Substitutions in a minibinder against citrate lyase subunit beta

The target was citrate lyase subunit beta from Pseudomonadota.

Target sequence: MNTILRSLLFVPGSRPERFEKALGAGADLVCIDLEDAVLPNDKDSARDAVLKCVHQTQSLCVRINPVGSDAGEKDLQAFANAPLAPEVVMLAKCESAEDVLHAQRVIGNTSTRFLPLIETLKGVENAYQIASASKQVKHIMFGGADMASELRCDFSYQPLLFVRSQLVFAAAKANVGLIDVPFVDIKNEAGLVDETYKIKALGFSGKAAIHPCQIPVIHQTFMPTAEQIAYAEQVMAAVEGPDAGVVVVNNKMVDRPIILACQRILALVSNTSSNP

Starting binder sequence: MSQAERELARLRRELAEYQRMYEEDAKKWAGVEYDDNDMGPGHPPWREYALEFIQIFYRKLIGGLEKYLA

All structures here, and every gain, loss or lack of change in binding, were computed rather than measured.

Variant 1. Arg47→Val + Ala50→Arg + Leu65→Tyr lowered predicted affinity relative to the starting design. All three sites lay in the binder's second helix, where Ala50 had rested against the target's Ile186 and His211, while Arg47 and Leu65 had only grazed the target. The variant could not be placed reliably, so its contacts were unknown. A charged arginine may have suited the surface around Ile186 poorly, but that substitution was not tested alone.

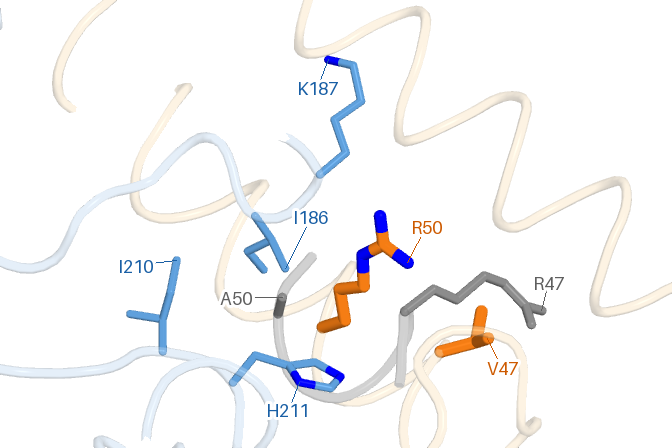
Ala50→Arg and Arg47→Val near target Ile186, Lys187 and His211, with old side chains in gray, new ones in orange and target residues in blue. Each close-up shows one of several predicted models, with close polar atoms joined by dashes; the description keeps to bonds found in a majority of the models.

Variant 2. Ala50→Tyr left predicted binding about the same. The tyrosine kept the contact with target Ile186 and lay against Ile210 in place of His211. There was evidently room for a ring here, but exchanging one contact for another seemed to bring no advantage, and the starting design was retained.

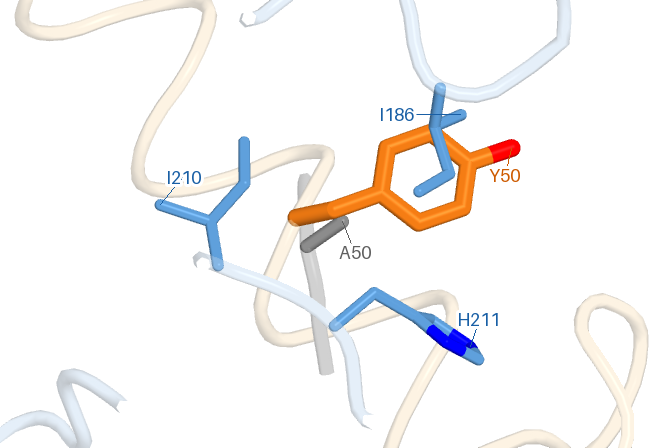
Ala50→Tyr beside target Ile186, Ile210 and His211.

Variant 3. Ile54→Leu + Lys60→Arg made the binder far less likely to bind, by the model. In the second helix, Ile54 had touched target Val184, and Lys60 had formed salt bridges with target Asp36 and Asp146. No dependable complex emerged to show which substitution was responsible. Both look conservative, but leucine branches at a different carbon and arginine ends in a broader group, so either could have spoiled a close fit.

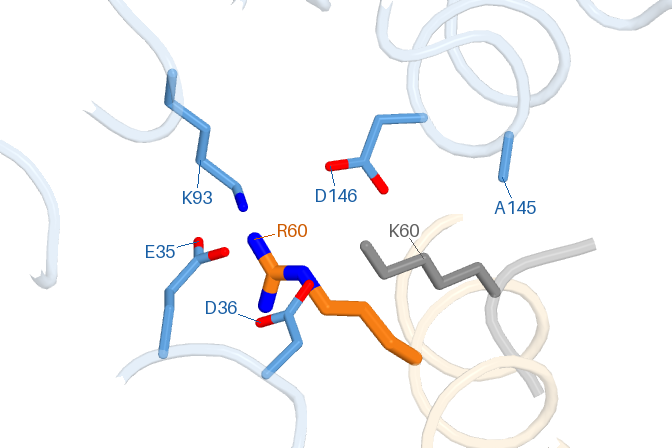
Lys60→Arg among target Asp36, Lys93 and Asp146.

Variant 4. Phe53→Tyr + Phe57→Tyr was predicted to strengthen binding, and this became the best design so far. In the middle of the second helix, Tyr53 stayed against the target's Phe10, Pro12, Ala37 and Ile210, lost Val11 and gained a hydrogen bond to Asp33. Tyr57 kept the same target neighbors as before: Ala145, Phe155, Pro182 and Val184. Nearby, binder Tyr49 picked up contacts with target Arg15 and Glu17. A hydroxyl reaching an aspartate beside a hydrophobic patch is a plausible source of the gain, although the two substitutions were not separated.

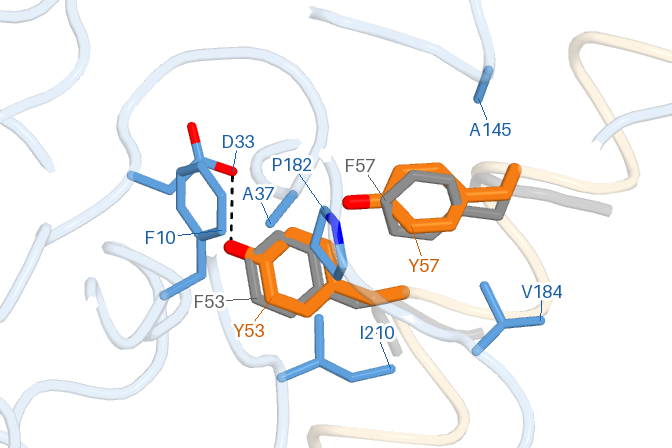
Phe53→Tyr and Phe57→Tyr with target Phe10, Asp33, Pro182 and Val184.

Variant 5. With Ile56→Tyr + Tyr57→Trp, predicted affinity was far lower than for variant 4. Binder Ile56 had sat against target Asp36 and Ala37, and Tyr57 had occupied the nonpolar patch around target Pro182. Enlarging two adjacent side chains may have crowded this face of the helix, but there was no trustworthy bound structure to confirm it.

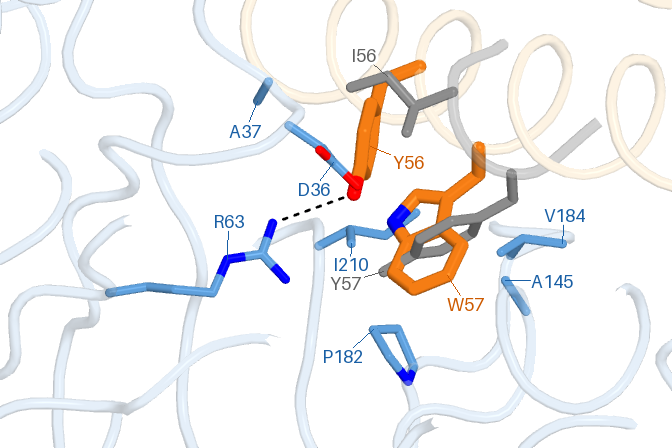
Ile56→Tyr and Tyr57→Trp near target Asp36, Ala37, Ala145 and Pro182.

Variant 6. Tyr49→Ile raised predicted affinity sharply and was carried forward. This second-helix tyrosine had contacted the target's Pro12, Arg15 and Arg18 and hydrogen-bonded to Glu17. Isoleucine gave up the hydrogen bond but kept the packing, while binder Asp36 settled against target Lys21 and binder Glu48 against target Arg15. A compact aliphatic group may have fitted the proline and the arginines' hydrocarbon stems better, letting its neighbors approach.

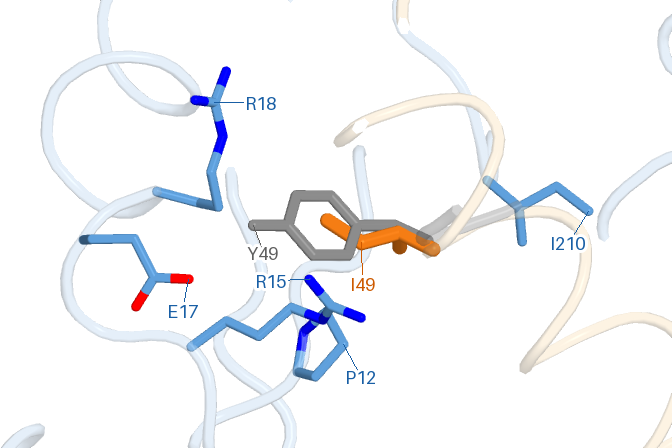
Tyr49→Ile beside target Pro12, Arg15, Glu17 and Arg18.

Variant 7. Asn37→Glu + Ala50→Trp + Ile56→Tyr was predicted to weaken binding greatly compared with variant 6. In the binder's loop, Glu37 lost the hydrogen bond that asparagine had made to target Lys21. Trp50 gained a hydrogen bond to the backbone of target Val184 but left His211, and Tyr56 kept target Asp36 while losing Ala37. The blame could not be assigned, although Tyr56 had also been part of the steep decline in variant 5.

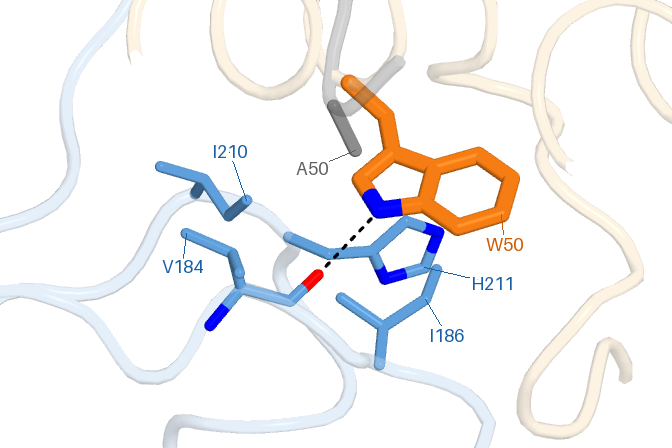
Ala50→Trp with target Val184, Ile186, Ile210 and His211.

Variant 8. Leu65→Glu left the design much less likely to bind, by the model. Near the end of the second helix, glutamate preserved leucine's contact with target Arg152 and even added a salt bridge to it. Far away, however, the binder's loop residues Asp36 and Asn37 lost interactions with target Arg18 and Lys21. The binder may have shifted as a whole, so that a locally attractive charge pair cost more than it returned.

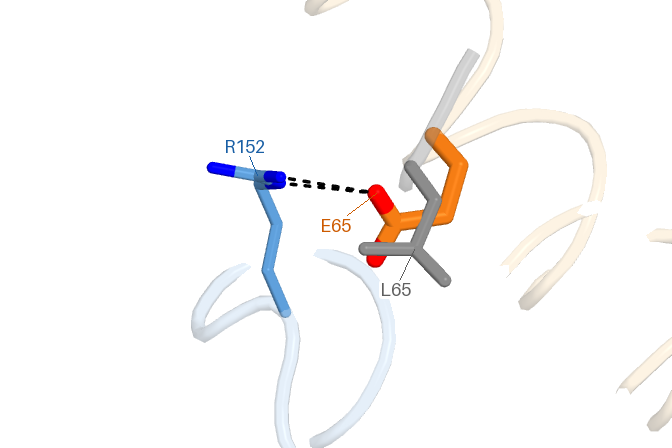
Leu65→Glu next to target Arg152.

Variant 9. Glu7→Asp + Ile49→Val made no appreciable difference to predicted affinity, so variant 6 remained the best design so far. In the first helix, Asp7 still held a negative charge close to target Asp154. Val49 kept target Pro12 and Arg15 but no longer reached Arg18. Both substitutions preserved the side chain's chemical character, which may explain the flat result.

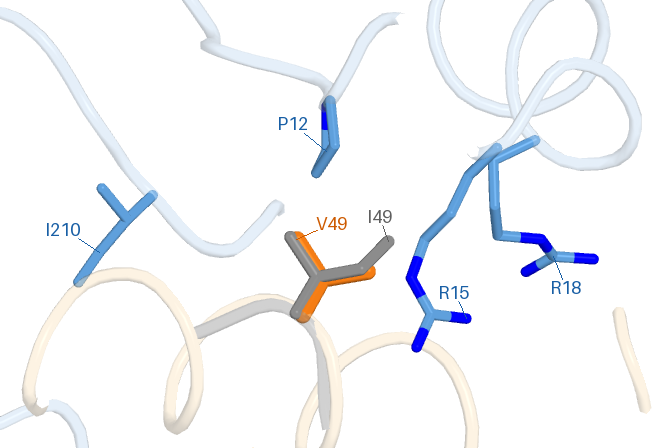
Ile49→Val beside target Pro12, Arg15 and Arg18.

Variant 10. Asp36→Tyr + Tyr53→Met + Ile54→Phe caused a large drop in predicted affinity. The substitutions removed the loop carboxylate that had paired with target Arg18 and the hydroxyl that had bonded to target Asp33. They also put a bulky ring where isoleucine had fitted against target Val184 and Ile210. Any of these could have mattered, and the variant's position on the target was too uncertain to say more.

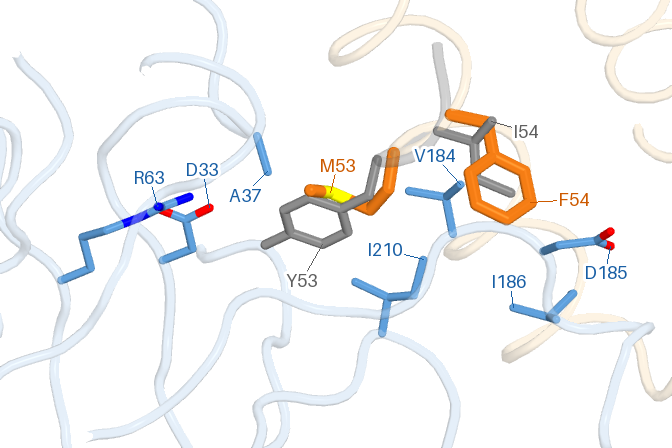
Tyr53→Met and Ile54→Phe, laid onto the earlier design's pose, near target Asp33, Val184 and Ile210.

Variant 11. His43→Glu was predicted to weaken binding and was not kept. Neither residue at this loop position made a lasting contact with the target, so the contacts did not explain the result.

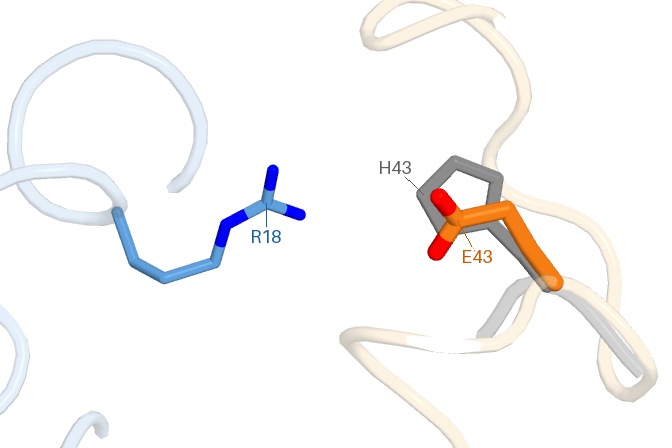
His43→Glu shown with target Arg18.

Variant 12. After Asp36→Glu + Trp46→Tyr + Ala50→Val, the model rated binding far less likely. Despite keeping its charge, binder Glu36 lost the salt bridge to target Arg18 and only brushed Lys21. Early in the second helix, Tyr46 held on to target His211 and Pro212 but lost tryptophan's contacts with Lys21 and Ala22. Val50 had the same neighbors as alanine. A looser hold on the target helix carrying Arg18 and Lys21 was therefore a possible cause.

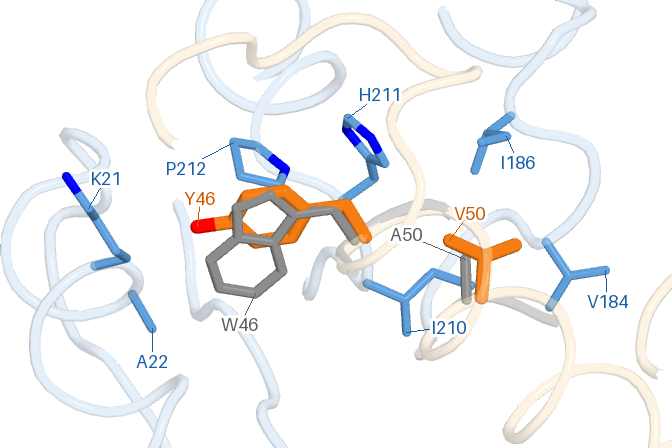
Trp46→Tyr and Ala50→Val among target Lys21, Ala22, Ile186, His211 and Pro212.

Variant 13. Glu7→Lys + Trp46→Asp + Tyr57→Phe gave higher predicted affinity and replaced variant 6 as the best design so far. Lys7 turned a like-charge pairing with target Asp154 into a salt bridge and hydrogen-bonded to the backbone of Arg152. Asp46 formed salt bridges with target Arg18 and Lys21 while still touching His211 and Pro212. Phe57 kept the tyrosine's contacts, suggesting that the hydroxyl was dispensable there. The binder's loop also gained backbone hydrogen bonds to target Lys21 and His211, though its Asn37 let go of Lys21. Better charge matching probably helped, but no single substitution could be credited.

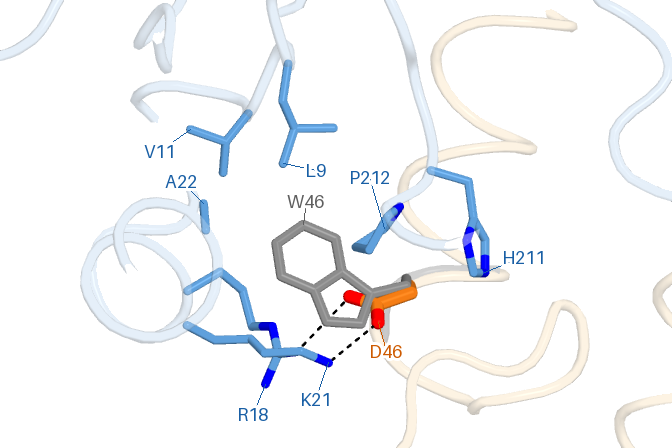
Trp46→Asp with target Arg18, Lys21, His211 and Pro212.

Variant 14. Gly42→Asp made binding more likely still, by the model, and was kept. The loop glycine had made no stable contact with the target, whereas aspartate formed a salt bridge with Lys187. The gain plausibly came from recruiting an unused position without giving up other contacts.

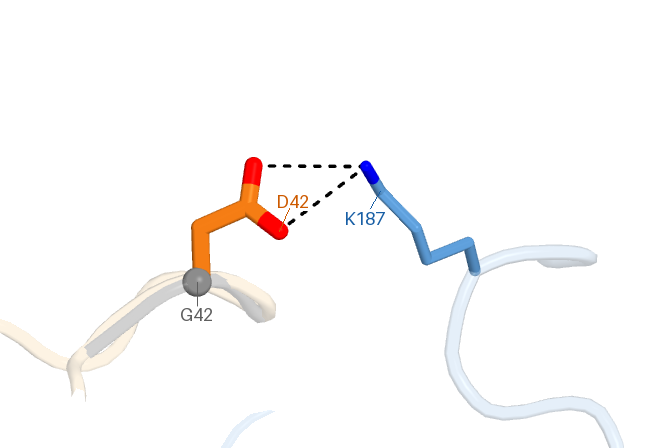
Gly42→Asp next to target Lys187.

Variant 15. Pro45→Trp brought predicted affinity far below that of variant 14. Like proline, tryptophan lay against target Arg18, but binder Asp36 lost its salt bridges to Arg18 and Lys21, and binder Asp46 lost its bridge to Arg18. The large ring may have disturbed this charged cluster, or proline may have been needed to shape the start of the second helix.

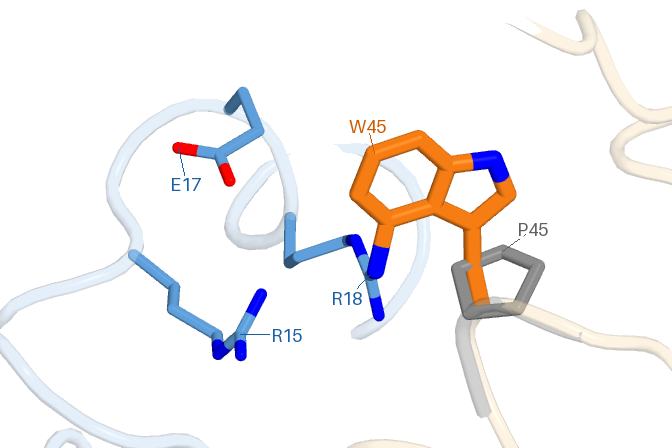
Pro45→Trp near target Arg15, Glu17 and Arg18.

Variant 16. Pro41→Asn + Ala50→Val + Tyr53→Gly was predicted to weaken binding severely. In the loop, Asn41 touched target Ile186 but lost proline's contact with Cys213 and its backbone hydrogen bond to His211. Val50 again kept alanine's partners. Gly53 lost both the ring's packing and the hydrogen bond to target Asp33. Emptying that site with a residue that also destabilizes helices seemed the likeliest cause, though it was not isolated.

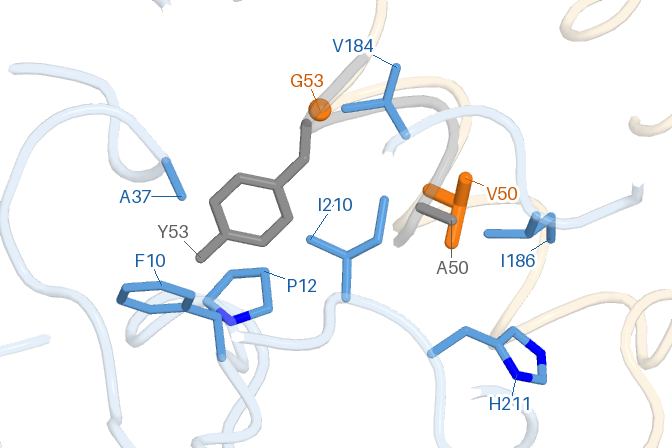
Ala50→Val and Tyr53→Gly among target Phe10, Pro12, Ile186 and Ile210.

The best design overall was variant 14, with far higher predicted affinity than the start and a confidently modelled interface. It carried Glu7→Lys + Gly42→Asp + Trp46→Asp + Tyr49→Ile + Phe53→Tyr, with position 57 back at its original phenylalanine.

Final binder sequence: MSQAERKLARLRRELAEYQRMYEEDAKKWAGVEYDDNDMGPDHPPDREIALEYIQIFYRKLIGGLEKYLA

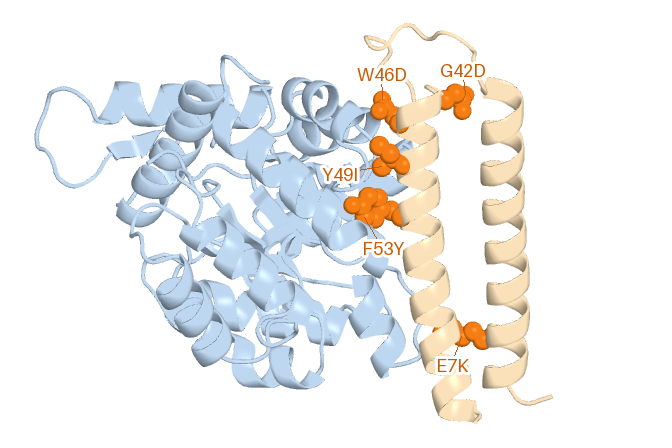
The final complex, with the target in pale blue, the binder in pale orange and side chains that differ from the start as orange spheres.

For this target, the predictions favored a closely fitted nonpolar face on the binder's second helix. That meant a compact branched residue at 49 against target Pro12, tyrosine at 53 reaching target Asp33, and phenylalanine at 57 by target Phe155 and Pro182. Alanine sufficed at 50, and the isoleucines at 54 and 56 were retained.

Around that face, they favored complementary charges: binder aspartates at 36 and 46 for target Arg18 and Lys21, aspartate at 42 for target Lys187, lysine at 7 for target Asp154, and lysine at 60 for target Asp36 and Asp146.

The clearest things to avoid in the binder were tryptophan at 45 and glutamate at 43 or 65, each predicted to weaken binding on its own. Removing the ring at 53 and adding bulk at 54 or 56, or tryptophan at 57, were also disfavored, though only tested in combinations. New salt bridges accompanied predicted gains when the binder also kept its hold on target Arg18 and Lys21.